# Substitutions in an antibody Fv against a YcfA family protein

Target, a YcfA family protein from the unclassified Parcubacteria group: MGEYANVKIKKLLNFIKRLVSHNKDLQLVQGGRHNYLVKYPFWSRPFPIPFKQRIVSKFIVKDLKEALVKDNICTEEEFDNEFK

Starting Fv, with heavy (HC) and light (LC) chains each numbered sequentially: VH: DVQLQESGPSLVKPSQTLSLTCSVTGDSISRGHWSWIRKFPGNRLEYMGYVGSNGKTYYNPSLKSRISITRDTSKNQYYLDLNSVTTEDTATYYCANARLNYWGQGTLVTVSA VL: DIVLTQSPATLSVTPGNSVSLSCRASQSIDESLHWYQQKSHESPRLLIKYASELESGIPSRFRGRGRGTRFRLSINSVETEDFGMYFCQQHYNRLFTFGGGTKLEIK

Folding the sequences together gives this model.
Amino acid sequence: MGEYANVKIKKLLNFIKRLVSHNKDLQLVQGGRHNYLVKYPFWSRPFPIPFKQRIVSKFIVKDLKEALVKDNICTEEEFDNEFK
Amino acid sequence: DVQLQESGPSLVKPSQTLSLTCSVTGDSISRGHWSWIRKFPGNRLEYMGYVGSNGKTYYNPSLKSRISITRDTSKNQYYLDLNSVTTEDTATYYCANARLNYWGQGTLVTVSA
Amino acid sequence: DIVLTQSPATLSVTPGNSVSLSCRASQSIDESLHWYQQKSHESPRLLIKYASELESGIPSRFRGRGRGTRFRLSINSVETEDFGMYFCQQHYNRLFTFGGGTKLEIK
């Protein structure tokens, strides 16, 4: 699957920031020198997003989508409209 | 800052429905998940469940057929209904946000004949 | 259900001394554990997130550690305002569960 092969880190972070503005339980924080953490109370651990590269791994993008959709933080359509 | 406050009766008879209201100020309940927790005599805490964005709910399986958590976004309130109560439902009931870092002050509900 | 067992049930300490509280999980929960303080007639107060991350506004004398099934909360140089109940809570799954608590009291 070639989906999400060219997702830029800036665009992904801006999308997450919009979700944070609409869902107070979602947090985006800097986790270390080279990643952000997406936090949600019903996730067992924060979701790391590395930002060393301008393009985010398609596997990270897909895993983030699955986490967000599973907990109804966004719909599959909302995510795909942004990144497909 | 977010403030939560529980309200409702302090005494409920067995077999009746326990109904509580949580009033939220400083944030809109339409944007997030809102929880109920109770503390039994003897200091045992039990997570009861939540209502979230889109009105979707999660309930502790131990309460599943007896519990309902609902909300009214126009009043910025959410509610706990616990059906068919027994004396074992006597507890201090708390409302809290999803992160469990903002809690109401708690309300003691006694179930007694 | 994931059962959390806290020990000791009661811990007596003289202010200025350090203590350590234990929480044991019935299965591995990685680092998915929070710690709360509850003083008499107050609501629980979140202290530690994800086993070791200090909540904003909590004094640095509180420290959490652990992974898997064994967790500890340490309080370095206990102060008089620290007395009360301490609970661990797992968030490994959506059915949050709490430990039975440790009462920290003045010796």
């Amino acid at each position: 699957m070639g989906e999400y092969a060219n997702v830029k880190i800036k665009k992904l972070l801006n999308f997450i920031k919009r979700l944070v503005s609409h869902n107070k339980d979602l947090q985006l924080v800097q986790g270390g020198r080279h990643n952000y953490l997406v936090k949600y109370p019903f996730w067992s651990r924060p979701f790391p997003i590395p930002f060393k590269q301008r393009i985010v791994s398609k596997f990270i993008v897909k895993d983030l989508k699955e986490a967000l959709v599973k907990d109804n933080i966004c719909t599959e359509e909302e995510f795909d409209n942004e990144f497909k | 800052d977010v403030q939560l406050q529980e309200s409702g009766p302090s005494l409920v008879k067995p077999s009746q429905t326990l109904s509580l209201t949580c009033s939220v100020t400083g944030d809109s309940i339409s944007r997030g998940h809102w929880s109920w927790i109770r503390k039994f005599p003897g200091n045992r805490l039990e997570y009861m469940g939540y209502v979230g964005s889109n009105g979707k709910t999660y309930y502790n399986p131990s309460l599943k057929s007896r519990i309902s958590i609902t909300r009214d976004t126009s009043k910025n309130q959410y509610y706990l209904d616990l059906n068919s109560v027994t004396t074992e439902d006597t507890a201090t009931y708390y409302c809290a946000n999803a992160r469990l870092n903002y809690w109401g002050q708690g309300t003691l509900v006694t179930v007694s004949a | 259900d994931i059962v959390l067992t806290q020990s000791p049930a009661t811990l007596s300490v003289t202010p200025g001394n350090s203590v350590s509280l234990s929480c044991r999980a019935s299965q591995s929960i990685d680092e998915s554990l929070h710690w709360y303080q509850q003083k008499s007639h107050e609501s629980p107060r979140l202290l530690i997130k994800y086993a070791s991350e200090l909540e904003s506004g909590i004094p640095s004398r509180f420290r959490g550690r652990g992974r898997g099934t064994r967790f500890r909360l340490s309080i370095n140089s206990v102060e008089t305002e620290d007395f009360g109940m301490y609970f661990c809570q797992q968030h490994y799954n959506r059915l949050f569960t709490f430990g039975g608590g440790t009462k920290l009291e003045i010796k």

All structures and effects on binding are computed predictions, not measurements.

## Trial 1: HC A98Y

HC A98Y gives a large predicted loss. The CDR-H3 alanine nestles against target D25, P41 and F42, whereas the tyrosine variant cannot be placed reliably. The site probably lacks room for a ring, and the starting design remains the baseline.

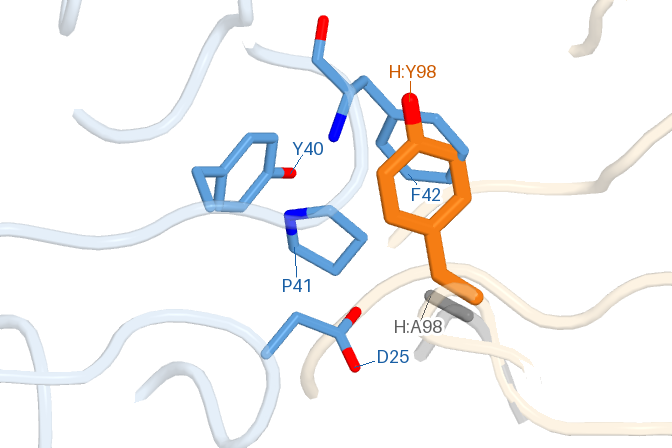
HC A98Y, overlaid on the earlier pose, with the old side chain gray, the new one orange and target D25, Y40, P41 and F42 blue. Dashes in these pictures mark polar contacts in a single prediction; a bond that most other predictions lack is treated as absent in the text.

## Trial 2: LC H91L

LC H91L leaves predicted binding about the same and is not retained. Histidine and leucine in CDR-L3 both merely graze target P41, W43 and S44, which may explain the tolerance. Elsewhere, LC Y50 reaches target R45, while HC R31 leaves target H22.

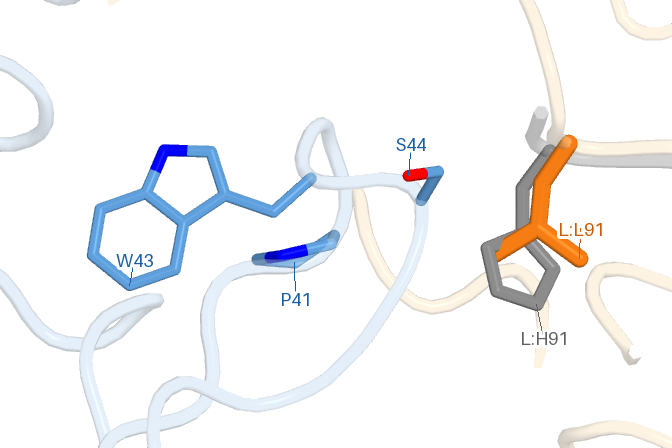
LC H91L beside target P41, W43 and S44.

## Trial 3: HC S53L/A98W

HC S53L/A98W brings a large predicted loss, with no dependable binding geometry. The CDR-H2 serine only brushes target N23 and N72. Tryptophan crowding target P41 and F42 is the likelier cause, given trial 1, although the substitutions are not separated.

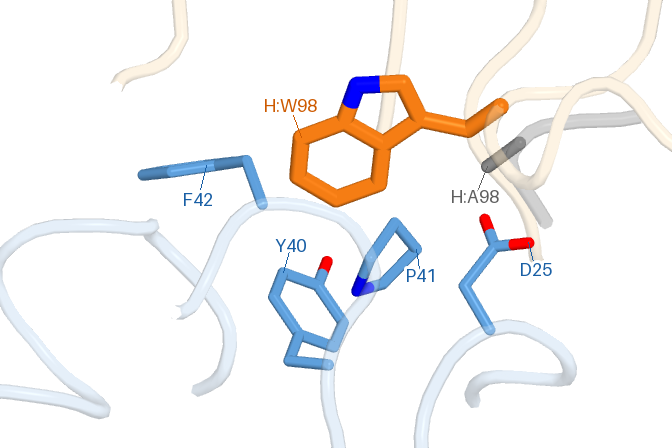
HC A98W with target D25, Y40, P41 and F42.

## Trial 4: LC S32A

LC S32A yields a predicted gain and becomes the baseline. In CDR-L1, alanine still rests against target S44 but gives up serine's hydrogen bond to that backbone. HC K56 also loses its bond to target N72, and HC A98 its contact with target D25. These changes do not explain the gain; possibly the hydroxyl's bond did not repay its desolvation.

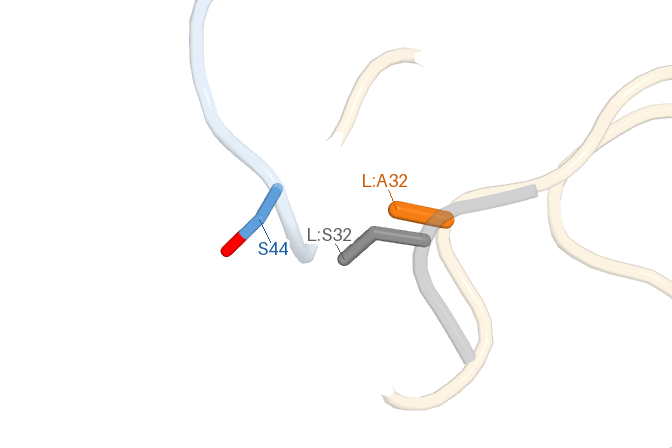
LC S32A next to target S44.

## Trial 5: HC K56M/A98R

A large predicted loss follows HC K56M/A98R, and the complex becomes uncertain. The CDR-H2 lysine has little contact with target N72 to lose. Suspicion falls on arginine, another bulky replacement for the alanine against target P41 and F42.

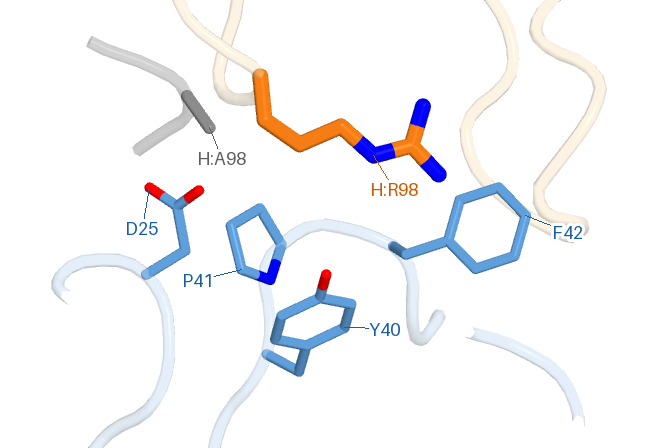
HC A98R near target D25, Y40, P41 and F42.

## Trial 6: LC F96N

LC F96N causes a large predicted loss. The CDR-L3 phenylalanine lies against target F42, and with asparagine no convincing arrangement emerges. A small polar amide is presumably a poor substitute for this aromatic contact.

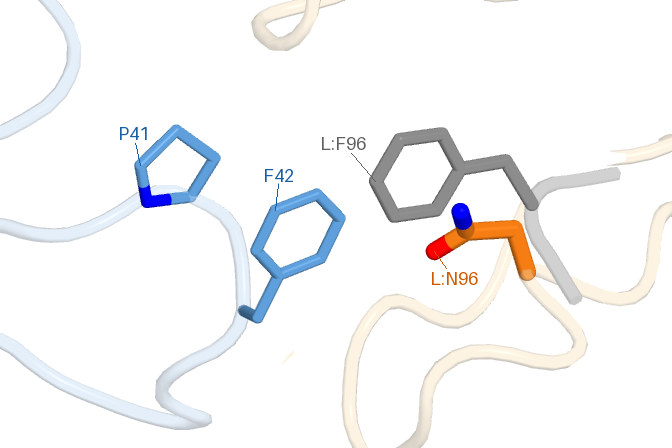
LC F96N with target P41 and F42.

## Trial 7: HC N54S, LC R94S

Together, HC N54S and LC R94S produce a large predicted loss, leaving the docking unresolved. The CDR-H2 asparagine hardly reaches target N72, but the CDR-L3 arginine leans on target F42 and forms a salt bridge with target D71. Removing that dual role probably matters more.

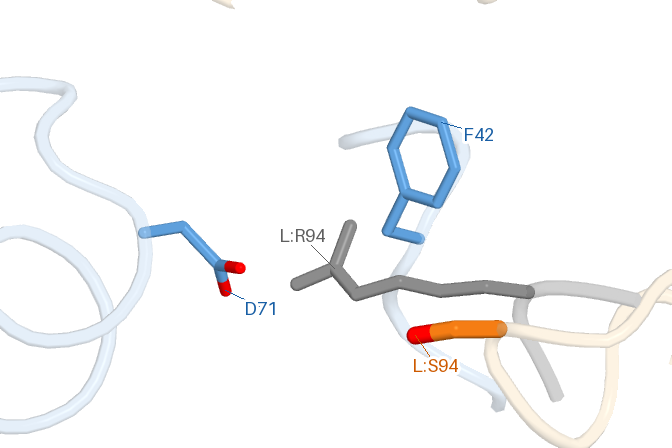
LC R94S beside target F42 and D71.

## Trial 8: LC A32Q

The result of LC A32Q is a large predicted loss. Alanine fits against target S44, while the glutamine variant has no reliable placement. Serine and alanine are both accommodated here, suggesting a limit on size.

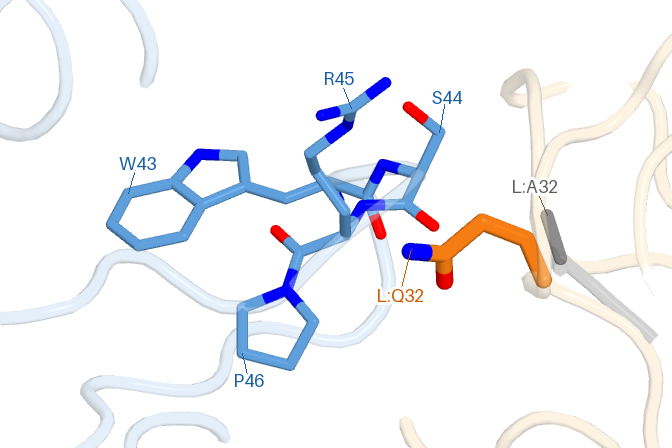
LC A32Q, overlaid on the earlier pose, with target W43, S44, R45 and P46.

## Trial 9: HC H33R

HC H33R incurs a large predicted loss. The CDR-H1 histidine contacts target F42 and hydrogen-bonds to target D25 through both backbone and side chain. Arginine might complement that aspartate, yet no credible complex forms, perhaps because it is too long.

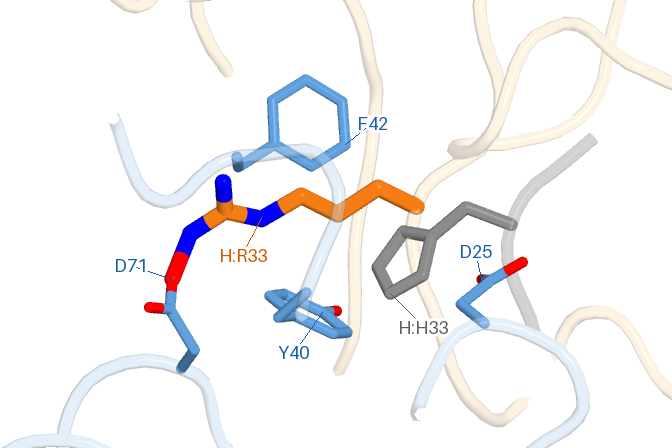
HC H33R among target D25, Y40, F42 and D71.

## Trial 10: HC R31S

With HC R31S comes a predicted gain and a new baseline. The CDR-H1 arginine lies against target H22, whereas serine hydrogen-bonds to the backbone of target K24. A short polar residue may approach this loop more easily, without bringing positive charge near the lysine.

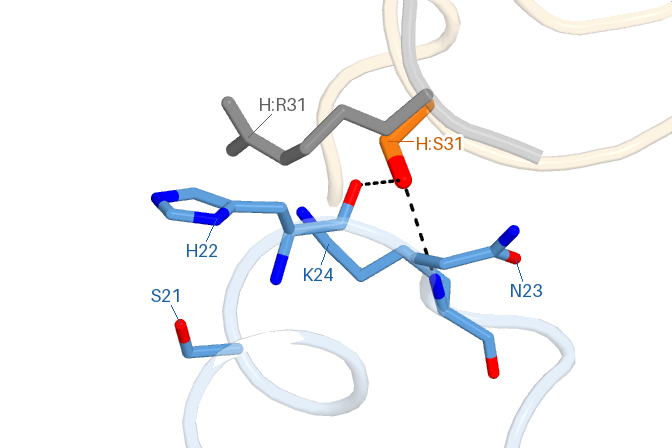
HC R31S alongside target S21, H22, N23 and K24.

## Trial 11: HC S31V, LC E53Q

HC S31V with LC E53Q gives a predicted loss. Valine touches target N23 but lacks serine's bond to the target K24 backbone. In CDR-L2, glutamine reduces the salt bridge with target K39 to a hydrogen bond. HC H33 also switches its side-chain bond from target D25 to Y40, and HC R99 releases the target K24 backbone. Either substitution could be responsible.

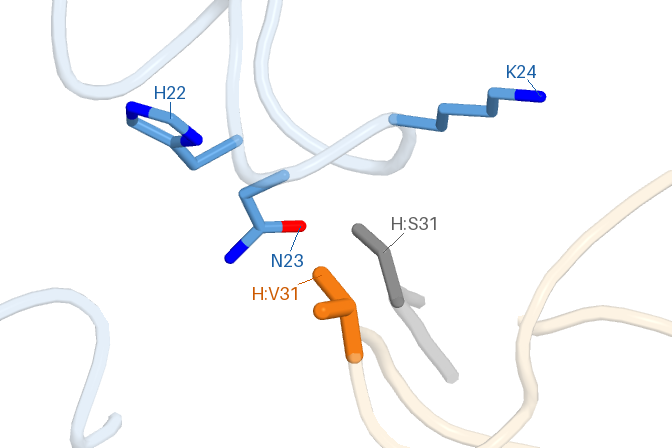
HC S31V near target H22, N23 and K24.

## Trial 12: LC A32L/H91L

LC A32L/H91L leads to a large predicted loss and an ill-defined complex. Both original residues contact target S44. Since LC H91L alone was neutral earlier, crowding by LC L32 is the likelier explanation, as with glutamine there.

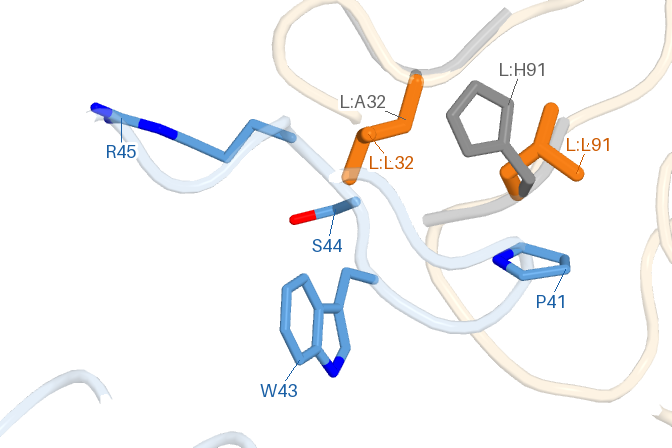
LC A32L/H91L, overlaid on the earlier pose, with target P41, W43, S44 and R45.

## Trial 13: LC R94Y

For LC R94Y, the outcome is a predicted loss. Tyrosine preserves the contact with target F42 but offers target D71 a hydrogen bond in place of a salt bridge. Positive charge therefore appears useful here, in addition to reach.

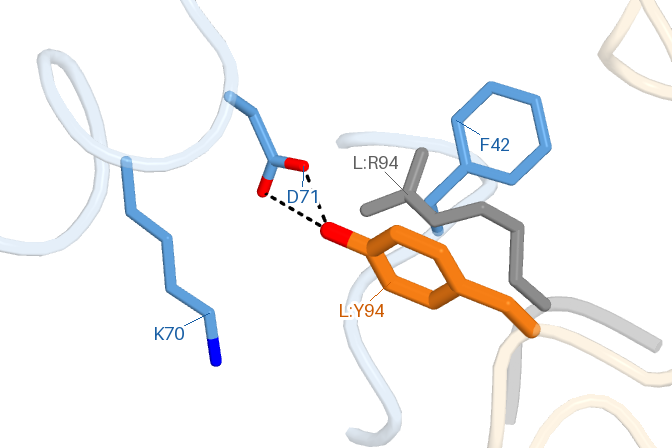
LC R94Y with target F42, K70 and D71.

## Trial 14: HC K56D/R99W

HC K56D/R99W delivers a predicted gain and is carried forward. The CDR-H3 arginine contacts target Q27 and bonds to the target K24 backbone. Tryptophan instead bonds to the target D25 backbone and spreads across target Q27, K39, Y40 and P41, while LC Y50 reaches target R45. HC D56 makes no persistent contact, so the broader aromatic coverage plausibly drives the gain, though neither substitution is tested alone.

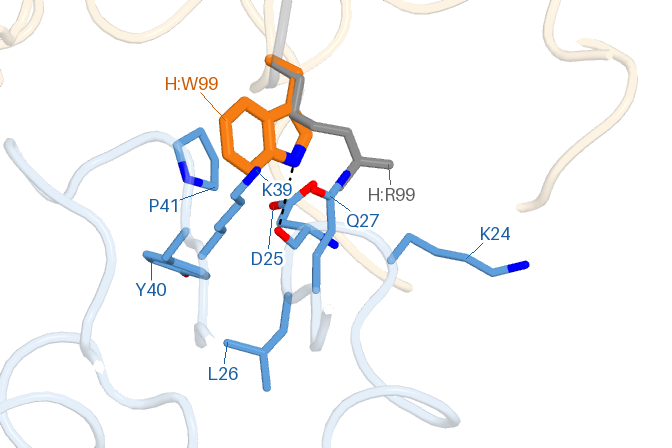
HC R99W against target K24, D25, L26, Q27, K39, Y40 and P41.

## Trial 15: HC S53Y

Predicted binding is essentially unchanged by HC S53Y, and the baseline stands. Serine has no lasting contact, whereas tyrosine meets target N23 and bonds to the target N72 backbone. HC S31 also gains a backbone hydrogen bond with target K24. Why these additions bring no benefit is unclear.

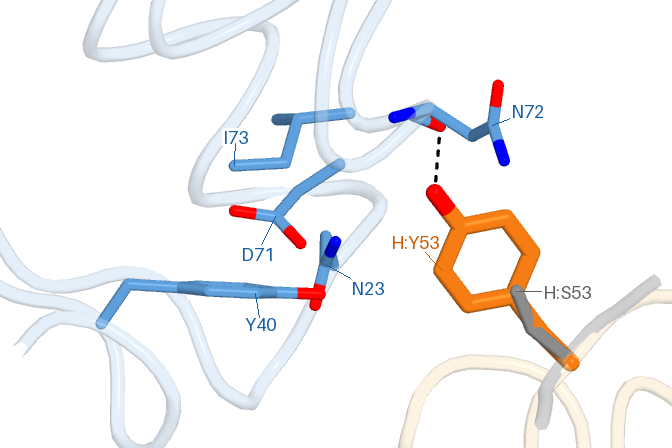
HC S53Y near target N23, Y40, D71, N72 and I73.

## Trial 16: HC D27E/Y50W

HC D27E/Y50W makes little predicted difference and is set aside. In CDR-H1, glutamate still touches target K24 but loses aspartate's salt bridge. In CDR-H2, tryptophan takes over tyrosine's contact with target F42. Unless their effects cancel, both sites have some latitude.

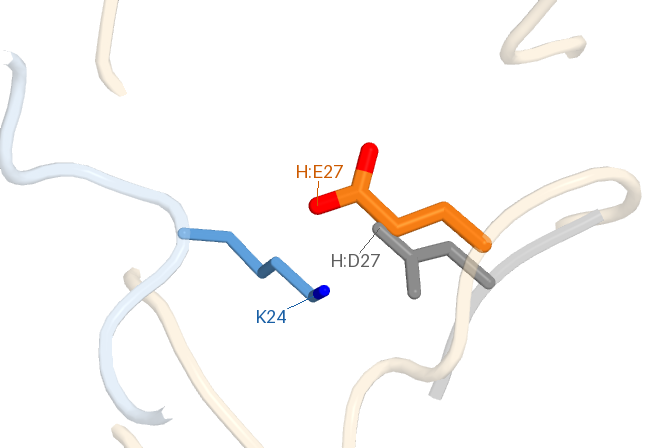
HC D27E beside target K24.

## Trial 17: HC D27Q/H33S

HC D27Q/H33S produces a predicted gain and is kept. Glutamine contacts target K24 without the salt bridge. Serine retains the backbone bond to target D25 and the contact with target F42, losing histidine's side-chain bond. Elsewhere, HC S31 forms a backbone bond with target K24, HC D56 bonds to target N72, and LC K49 no longer sits near the like-charged target K39. The smaller HC S33 may let the interface settle, but the credit cannot be divided.

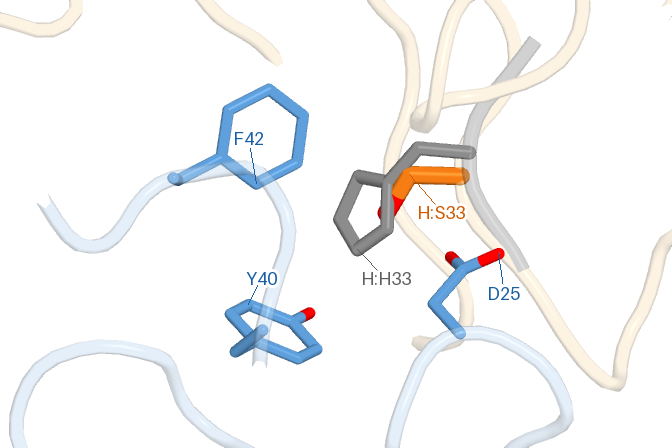
HC H33S with target D25, Y40 and F42.

## The design with HC D27Q/R31S/H33S/K56D/R99W and LC S32A

This design is the best overall, with a confidently modelled interface and a large predicted gain over the start.

Final sequence: VH: DVQLQESGPSLVKPSQTLSLTCSVTGQSISSGSWSWIRKFPGNRLEYMGYVGSNGDTYYNPSLKSRISITRDTSKNQYYLDLNSVTTEDTATYYCANAWLNYWGQGTLVTVSA VL: DIVLTQSPATLSVTPGNSVSLSCRASQSIDEALHWYQQKSHESPRLLIKYASELESGIPSRFRGRGRGTRFRLSINSVETEDFGMYFCQQHYNRLFTFGGGTKLEIK

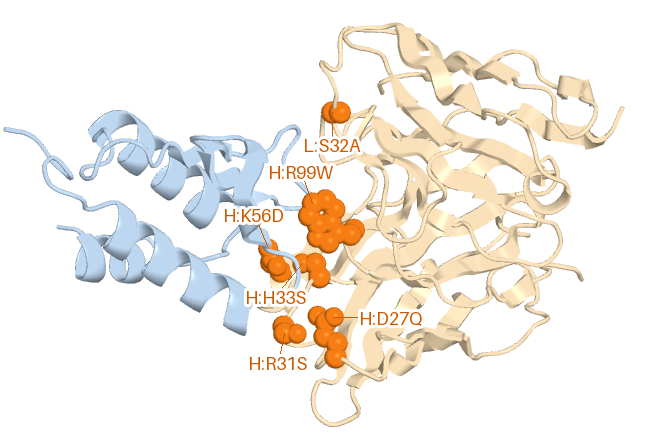
The final complex, with the target pale blue, the binder pale orange and side chains that differ from the start as orange spheres.

## What the predictions favor

The interface centers on the target loop from Y40 to P46. The predictions favor surrounding target F42 with aromatics at HC 50 and LC 96, plus LC R94, which also pairs with target D71. The best design adds HC W99 across target Q27 and K39 to P41, and keeps LC Y50 against target K39, R45 and P46, with LC E53 countering the lysine's charge.

Close approaches favor small residues: alanine at HC 98 against target P41 and F42, alanine at LC 32 against target S44, and serines at HC 31 and 33, whose backbones bond to target K24 and D25. The salt bridge from HC 27 appears dispensable.

The predictions disfavor bulk at HC 98 or LC 32, arginine at HC 33, a small polar residue at LC 96, and removing the charge at LC 94. Extra contacts alone, as at HC 53, need not improve predicted binding.